Designing a minibinder against a phage head-tail adapter protein

The target is a phage head-tail adapter protein from unclassified Breznakia, possibly a single domain of it.

Target sequence: MLTLKIEAQRPMQSKVDFVELYALSSAKQMIKMEESMRNHEYKNCMIQIRCDEQSCRIEITGANYQMTSIVSYDYKSKNILNYQYERGVK

Starting binder sequence: SKEEERIIKSKSLAFLEFMAQNEDDDSMYTVFAMSLLQKLGVPESPKYTKLISQIKEAAKKSVAEARKNPEELEKIAASFASELIAILRAARSQ

Folding the sequences together gives this model.
Amino acid sequence: MLTLKIEAQRPMQSKVDFVELYALSSAKQMIKMEESMRNHEYKNCMIQIRCDEQSCRIEITGANYQMTSIVSYDYKSKNILNYQYERGVK
Amino acid sequence: SKEEERIIKSKSLAFLEFMAQNEDDDSMYTVFAMSLLQKLGVPESPKYTKLISQIKEAAKKSVAEARKNPEELEKIAASFASELIAILRAARSQ
Repeated sequence: MLTLKIEAQRPMQSKVDFVELYALSSAKQMIKMEESMRNHEYKNCMIQIRCDEQSCRIEITGANYQMTSIVSYDYKSKNILNYQYERGVK
Repeated sequence: SKEEERIIKSKSLAFLEFMAQNEDDDSMYTVFAMSLLQKLGVPESPKYTKLISQIKEAAKKSVAEARKNPEELEKIAASFASELIAILRAARSQ
């Protein structure tokens, strides 16, 4: 068993998980700033975040990666209430 | 299962890498725990709040260790993942 192959694959998988955390941090900033939309590229992924007064929808698209999640929050307190992956239409 | 362990290991490493570089925010720990349980298919139950707290406590400990010893990040991440596996196995036994 080649340890180098395992380590090489691990950085790739943790990079998409890292991108998800970055997008979540961005959504938290948008909630505090009352920002409605961001679109940007990070680590070769496209991140689209759309927020309204109840939730933010996070969409991340990479070469072999697709994720959609919903952050629910309380508009007045800005506290996050829930985080849910969307198991949407395929 | 092996796939569950891979999910736990990947999310643990990414979380430690991210939190070692960023503001220590309690909501990040909460969402980490929620996202982990959802990826593993753990249903909401009366035990869910306790499980979230256990995962958050383990994560806070590991982030603190990773900030003190950044060169040991991969070892700390492996220990973090092992602790999460144990927490989840204990919860499923009850």

All structures and binding outcomes here are computed predictions rather than measurements.

1. Q: The starting binder is the first parent sequence. Its Met34 touches target Asn82, Gln38 hydrogen-bonds to target Tyr83, Gln84 and Tyr85, and Lys39 rests on Tyr85. What happens with glutamine in place of Met34, methionine in place of Gln38 and leucine in place of Lys39?

A: This candidate comes out far behind in the prediction, so the parent sequence stays, as it does unless a candidate beats it. The binder shifts, Gln34 only grazes the target, and Met38 packs without hydrogen bonds. Losing those bonds may matter, though no mutation is isolated.

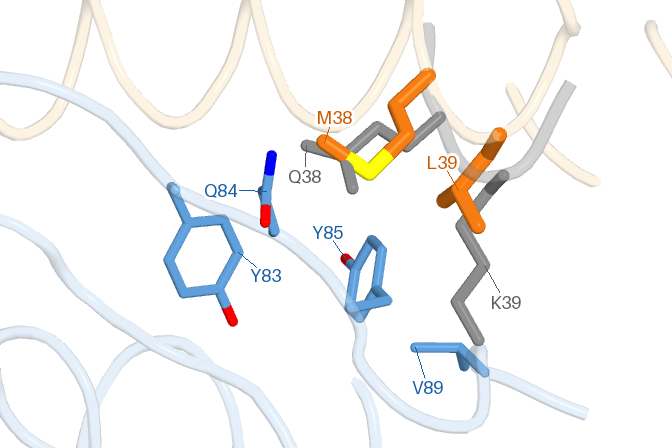
Methionine in place of Gln38 and leucine in place of Lys39 near target Tyr83, Gln84 and Tyr85, with old side chains gray, new ones orange and target residues blue. The close-ups each come from a single predicted structure, whose polar contacts are dashed; the text counts only contacts that most of the models share.

2. Q: Binder Phe18 lies against the target's Phe18, Leu21, Tyr22 and Ser25. How does leucine in place of Phe18 fare?

A: It is predicted to destabilize the complex greatly. Leucine reaches only target Phe18 and Leu21, and binder Gln38 loses its bond to the target's Tyr83 backbone. The smaller side chain probably underfills this largely hydrophobic patch.

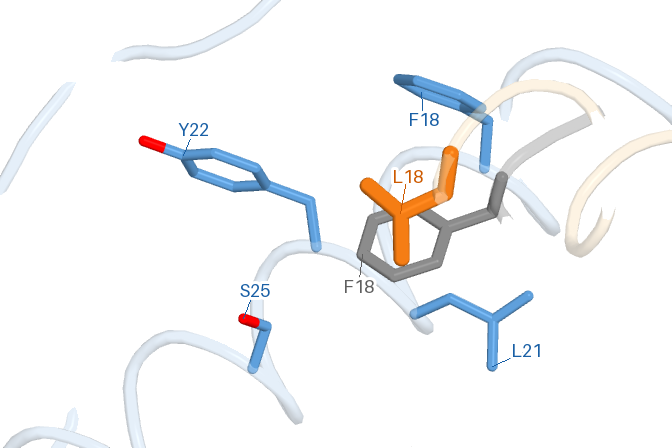
Leucine in place of binder Phe18, with target Phe18, Leu21, Tyr22 and Ser25.

3. Q: Binder Ser10 hydrogen-bonds to target Asp17, Ala14 touches target Asp17 and Phe18, and Ser35 meets target Tyr83 and Tyr85. What follows from glutamate in place of Ser10, isoleucine in place of Ala14 and leucine in place of Ser35?

A: The combination is expected to hurt badly. The model cannot place the binder reliably, so contacts offer no explanation. Crowding, or repulsion between Glu10 and target Asp17, is possible.

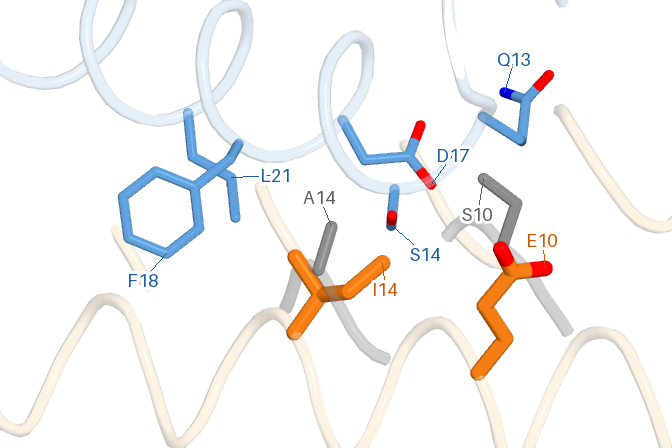
Glutamate in place of Ser10 and isoleucine in place of Ala14, near target Asp17 and Phe18.

4. Q: Binder Phe15 contacts target Leu21. What does tyrosine in place of Phe15 do?

A: The candidate comes out behind in the prediction. Tyrosine still touches Leu21, so the contacts leave this unexplained; perhaps its hydroxyl suits the nonpolar setting poorly.

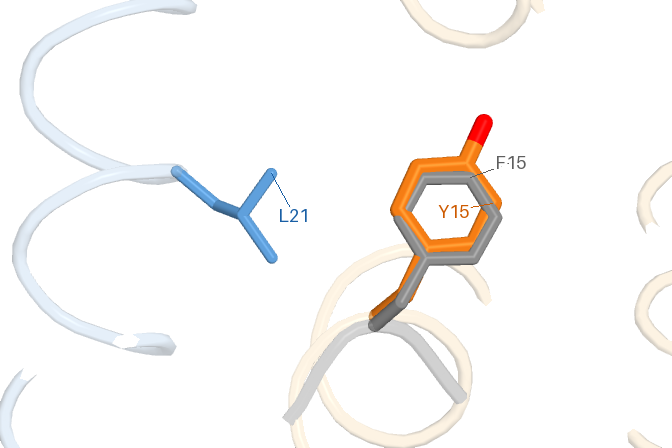
Tyrosine in place of Phe15, beside target Leu21.

5. Q: Binder Glu17 touches target Phe18, binder Phe18 covers the patch around target Leu21, and Met34 meets target Asn82. What about tyrosine in place of Glu17, histidine in place of Phe18 and valine in place of Met34?

A: A large destabilization is predicted. Tyr17 keeps the old contact, but His18 retains only target Leu21 and Val34 merely brushes target Tyr83. Reduced packing plausibly outweighs a new salt bridge from binder Lys39 to target Glu20.

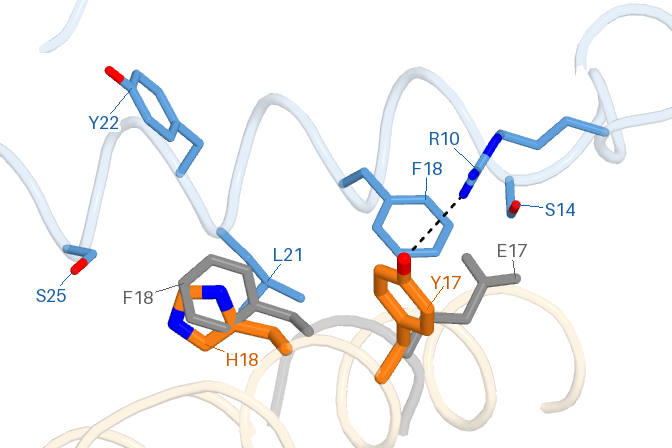
Tyrosine in place of Glu17 and histidine in place of binder Phe18, near target Phe18, Leu21 and Tyr22.

6. Q: Binder Ala14 touches target Asp17 and Phe18, Asp25 forms a salt bridge with target Lys28, and Gln38 bonds to the target's Tyr83–Tyr85 strand. What comes of serine in place of Ala14, alanine in place of Asp25 and glycine in place of Gln38?

A: The prediction puts this candidate far behind. Ser14 keeps only target Asp17, Ala25 has no lasting contact, and Gly38 scarcely reaches the strand. Polar links vanish in separate regions, and either loss could contribute.

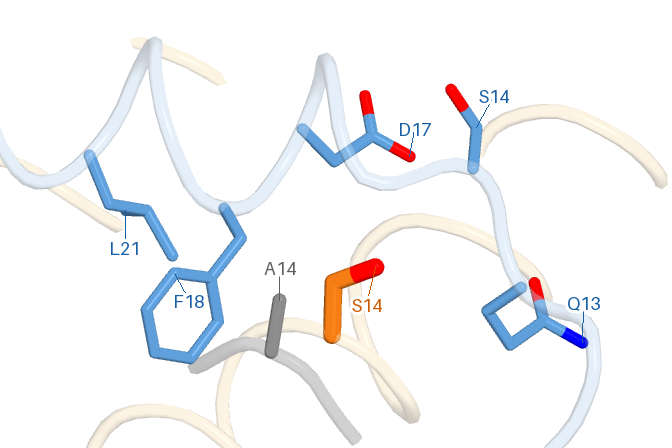
Serine in place of Ala14, near target Asp17 and Phe18.

7. Q: Binder Lys11 pairs with target Asp17 and Glu20 and hydrogen-bonds to target Tyr85. Phe15 touches target Leu21, and Val31 sits against target Leu24, Ile80 and Tyr83. What is the effect of methionine in place of Lys11, methionine in place of Phe15 and threonine in place of Val31?

A: Together they are expected to hurt greatly. Met11 cannot form salt bridges, Met15 still meets target Leu21, and the more polar Thr31 keeps only target Leu24. Binder Lys39 takes up the acidic partners, apparently without making up the loss.

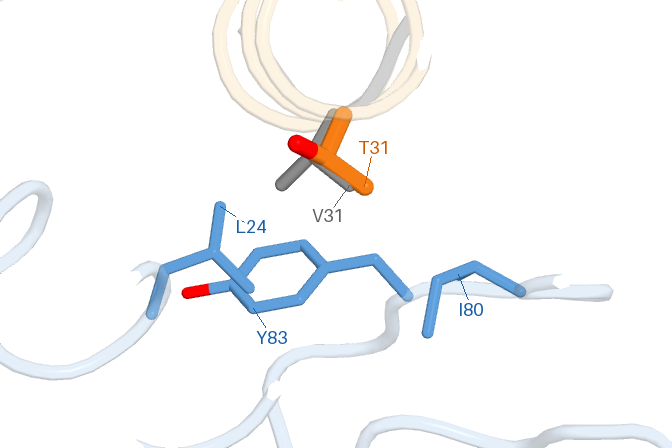
Threonine in place of Val31, with target Leu24, Ile80 and Tyr83.

8. Q: What about methionine in place of binder Phe15, the neighbor of target Leu21, on its own?

A: The candidate comes out about level in the prediction, and the parent sequence stays. Methionine preserves the contact, suggesting that a nonpolar side chain suffices without a ring. The previous setback therefore probably involves positions 11 or 31.

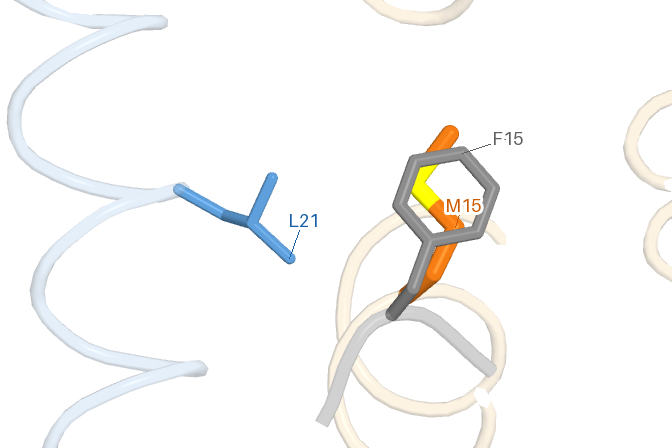
Methionine in place of Phe15, beside target Leu21.

9. Q: Binder Phe18 spans target Phe18, Leu21, Tyr22 and Ser25. How does isoleucine in place of Phe18 compare?

A: It falls far behind in the prediction, although it keeps all those partners except Ser25. As with leucine, hydrophobicity alone seems insufficient without the broad, flat ring.

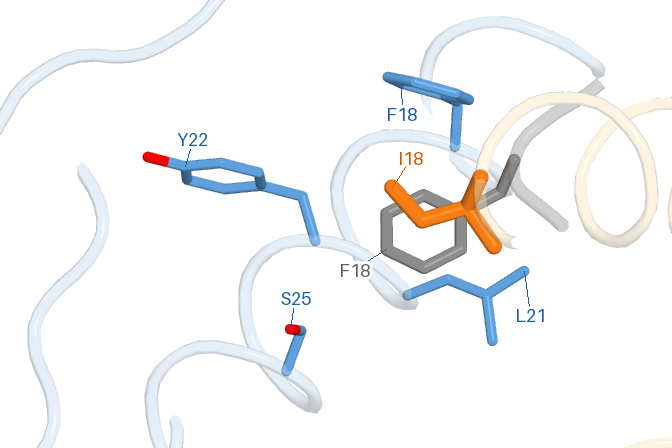
Isoleucine in place of binder Phe18, with target Phe18, Leu21, Tyr22 and Ser25.

10. Q: Binder Lys39 rests on target Tyr85. What does glutamate in place of Lys39 bring?

A: It is predicted to destabilize the complex severely. Glu39 bonds to target Tyr85 and Arg87 but sits near the like charge of target Asp17, while binder Lys11 loses target Glu20 and Tyr85. An added acid seems to disturb this charged network.

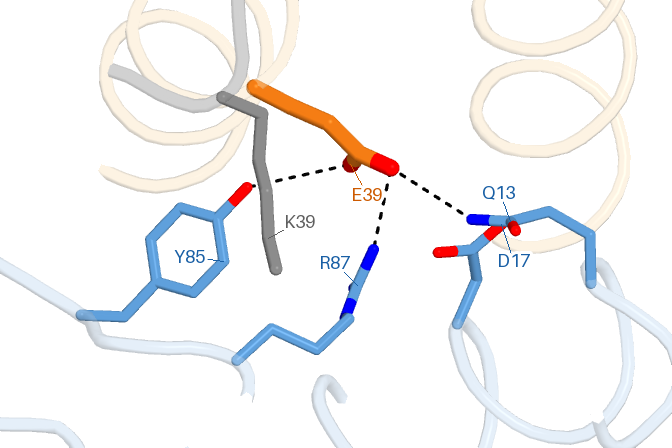
Glutamate in place of Lys39, with target Asp17, Tyr85 and Arg87.

11. Q: Binder Ser10 and Lys11 both engage target Asp17, and Val31 packs against target Leu24, Ile80 and Tyr83. What results from aspartate in place of Ser10, glutamate in place of Lys11 and arginine in place of Val31?

A: The set is expected to hurt heavily, and no trustworthy binding arrangement emerges. Acids facing acids and a charge in a hydrophobic site are both plausible causes.

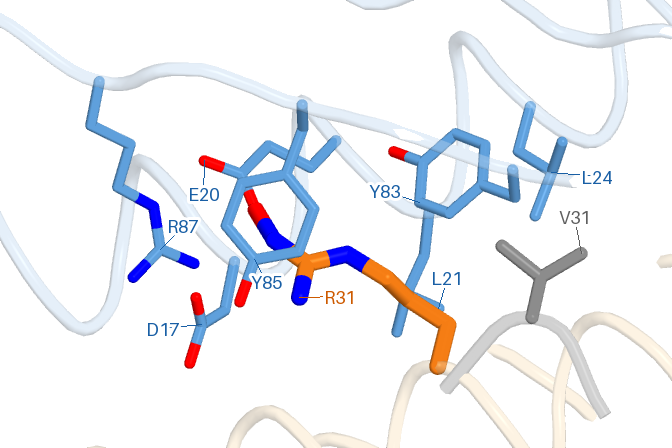
Arginine in place of Val31, with target Leu21, Leu24 and Tyr83.

12. Q: Binder Met34 lies on target Asn82. What happens with aspartate in place of Met34?

A: This candidate lands far behind in the prediction. Aspartate makes only glancing contact with target Asn82 and Tyr83. Glutamine and valine also packed poorly here, suggesting a need for both length and nonpolar character.

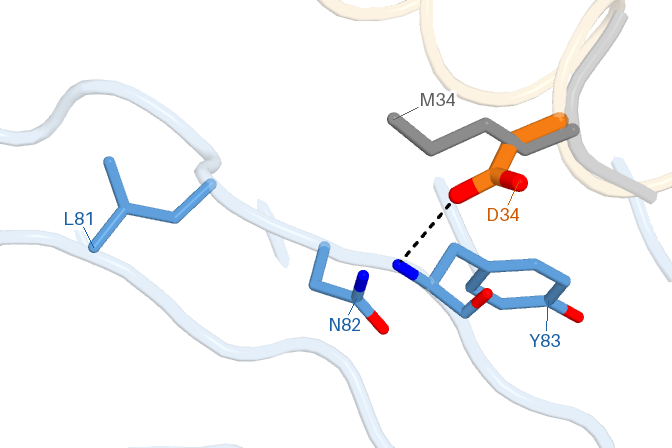
Aspartate in place of Met34, with target Leu81, Asn82 and Tyr83.

13. Q: Binder Ser27 hydrogen-bonds to target Lys28 and touches target Ile80. How does aspartate in place of Ser27 fare?

A: It comes out ahead in the prediction, and this candidate becomes the parent sequence. Asp27 keeps the Ile80 contact and forms a salt bridge with Lys28. Adding a complementary charge beside the lysine is the likely benefit.

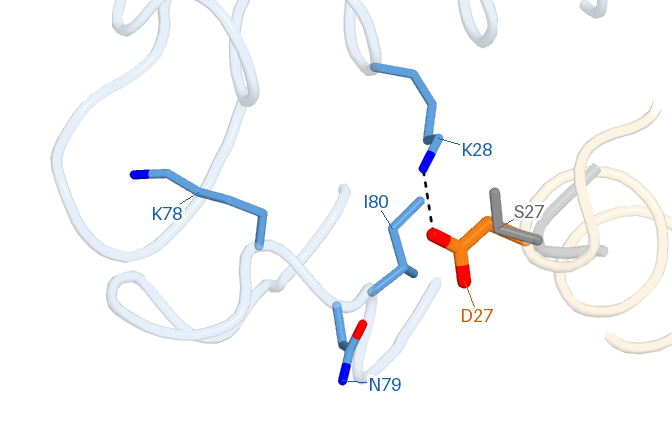
Aspartate in place of Ser27, with target Lys28 and Ile80.

14. Q: Binder Ser10 bonds to target Asp17, Phe18 covers the patch around target Leu21, and Ser35 meets target Tyr83 and Tyr85. What follows from threonine in place of Ser10, leucine in place of Phe18 and alanine in place of Ser35?

A: The complex is predicted to be greatly destabilized. Thr10 keeps its hydrogen bond, but Leu18 misses target Tyr22 and Ser25, Ala35 loses target Tyr85, and binder Gln38 loses its backbone bonds. Leucine was costly alone and may explain much of this.

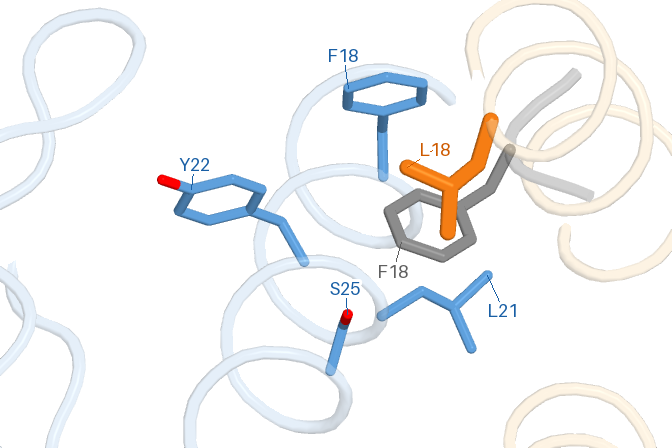
Leucine in place of binder Phe18, with target Phe18, Leu21, Tyr22 and Ser25.

15. Q: Binder Lys11 engages target Asp17, Glu20 and Tyr85, while binder Glu17 and Phe18 both touch target Phe18. What about arginine in place of Lys11, isoleucine in place of Glu17 and aspartate in place of Phe18?

A: The candidate trails far behind in the prediction, and the binder shifts position. Arg11 keeps the salt bridges but not the Tyr85 bond, Ile17 adds target Thr3, and Asp18 hardly reaches target Leu21. Losing the ring is the likeliest cause.

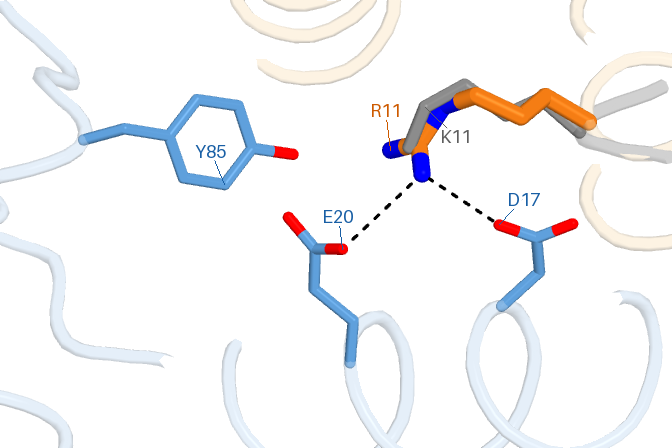
Arginine in place of Lys11, with target Asp17, Glu20 and Tyr85.

16. Q: Binder Ser10 and Ala14 contact target Asp17, and Gln38 bonds to the backbone of target Tyr83 and Tyr85. What comes of threonine in place of Ser10, isoleucine in place of Ala14 and tyrosine in place of Gln38?

A: They are expected to hurt substantially. Thr10 and Ile14 touch target Ser14, but positions 10 and 38 lose their hydrogen bonds, and binder Lys11 loses target Glu20. Extra bulk may displace these polar pairings.

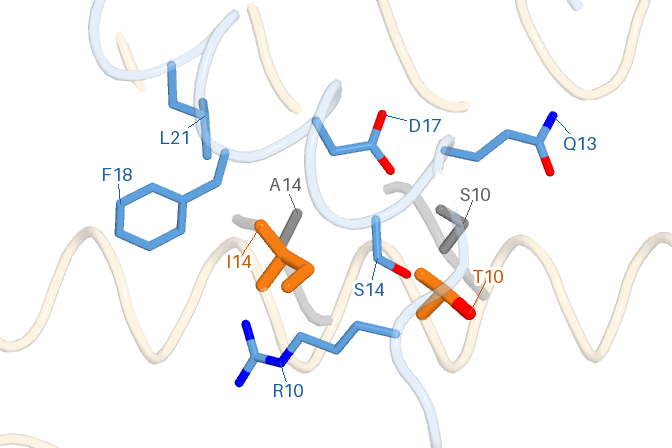
Threonine in place of Ser10 and isoleucine in place of Ala14, near target Ser14, Asp17 and Phe18.

17. Q: Binder Lys11 pairs with target Asp17 and Glu20, Glu17 touches target Phe18, and Lys39 rests on target Tyr85. What is the effect of glutamine in place of Lys11, tyrosine in place of Glu17 and arginine in place of Lys39?

A: The prediction leaves this candidate far behind. Gln11 only hydrogen-bonds to target Asp17, and Tyr17 adds target Arg10. Arg39 takes over the salt bridges but approaches the positive target Arg87, so it may be a poor stand-in for Lys11.

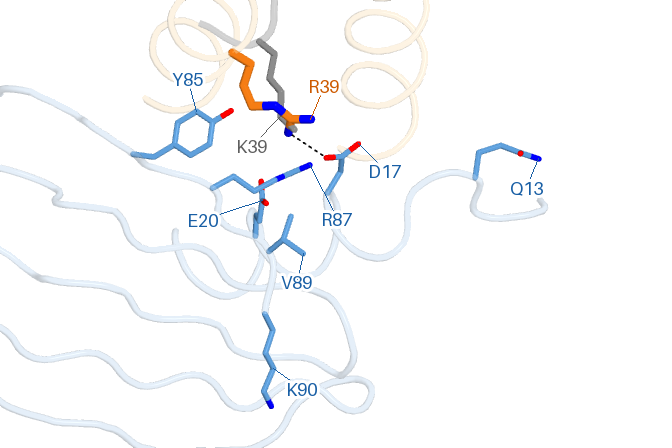
Arginine in place of Lys39, with target Asp17, Glu20, Tyr85 and Arg87.

18. Q: Binder Asp25 pairs with target Lys28, Gln38 bonds to the target's strand backbone, and Lys39 touches target Tyr85. What happens with asparagine in place of Asp25, valine in place of Gln38 and asparagine in place of Lys39?

A: A major destabilization is predicted. Asn25 makes no stable contact and Val38 only packs on target Tyr85. A hydrogen bond from Asn39 to that tyrosine apparently cannot offset the lost salt bridge and backbone bonds.

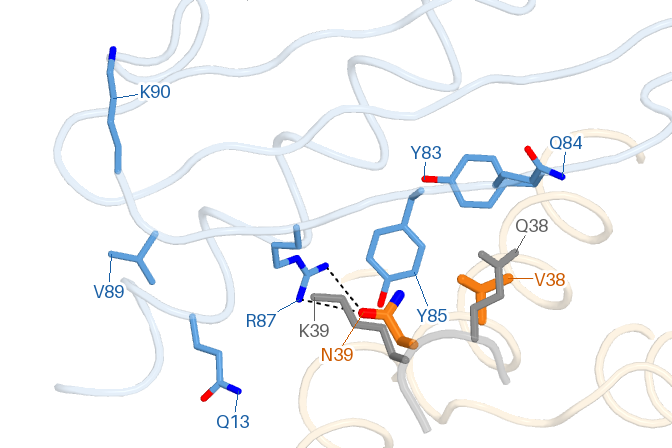
Valine in place of Gln38 and asparagine in place of Lys39, near target Tyr83, Gln84 and Tyr85.

19. Q: Binder Gln21 grazes target Phe18, Val31 contacts target Leu24, Ile80 and Tyr83, and Gln38 bonds to the backbone of target Tyr83 and Tyr85. How do glutamate in place of Gln21, leucine in place of Val31 and glutamate in place of Gln38 fare?

A: They are predicted to stabilize the complex and are carried forward. Glu21 remains peripheral, Leu31 trades target Tyr83 for Val71, and Glu38 keeps the Tyr85 backbone bond. Binder Met34 gains target Ile80 and Leu81, while Asp27 now pairs with target Lys32 rather than Lys28. Better hydrophobic packing may be responsible, but no mutation can be credited alone.

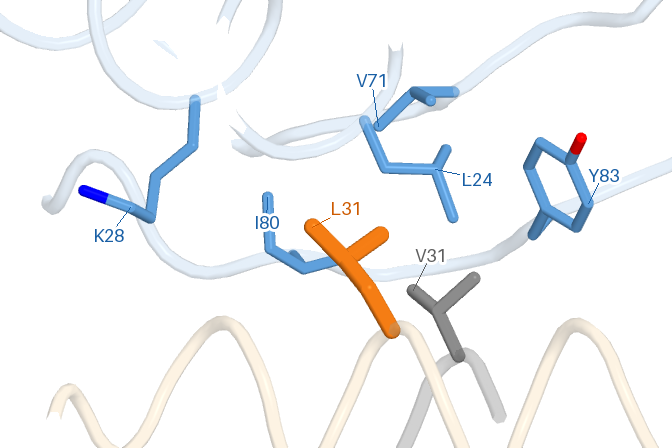
Leucine in place of Val31, with target Leu24, Val71, Ile80 and Tyr83.

This last candidate is the best overall, ahead of the start in the prediction, and carries Glu21, Asp27, Leu31 and Glu38.

Final binder sequence: SKEEERIIKSKSLAFLEFMAENEDDDDMYTLFAMSLLEKLGVPESPKYTKLISQIKEAAKKSVAEARKNPEELEKIAASFASELIAILRAARSQ

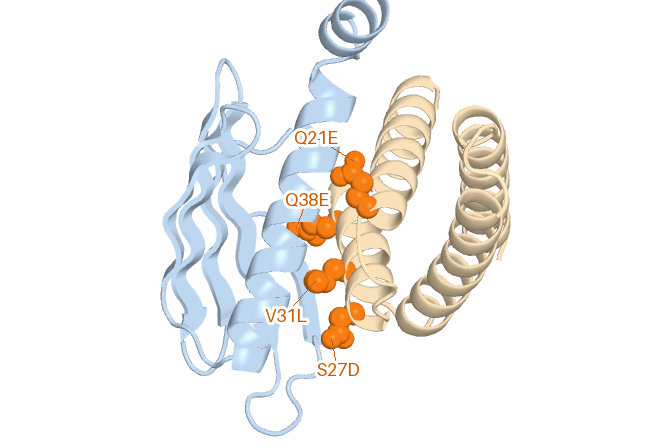
The final complex, with the target pale blue, the binder pale orange and side chains that differ from the start as orange spheres.

What does this target want from a binder? The predictions favor a hydrophobic center, with phenylalanine at binder position 18 against target Phe18, Leu21 and Tyr22, and methionine at 34 along the target's Ile80–Tyr83 stretch. Position 15 accepts phenylalanine or methionine, and the best design has Met28 and Leu31 against target Leu24.

Around that center, they favor matched charges: aspartates at binder positions 25 and 27 near target Lys28 and Lys32, and lysine at 11 facing target Asp17 and Glu20. They also favor small residues at 10, 14 and 35, and glutamine or glutamate at 38 to hydrogen-bond with the target's Tyr85 backbone. Apart from position 27, these preferences rest on combined mutations and are less certain.

The clearest things to avoid, according to the predictions, are smaller side chains at binder position 18, tyrosine at 15, aspartate at 34 and glutamate at 39, near target Asp17.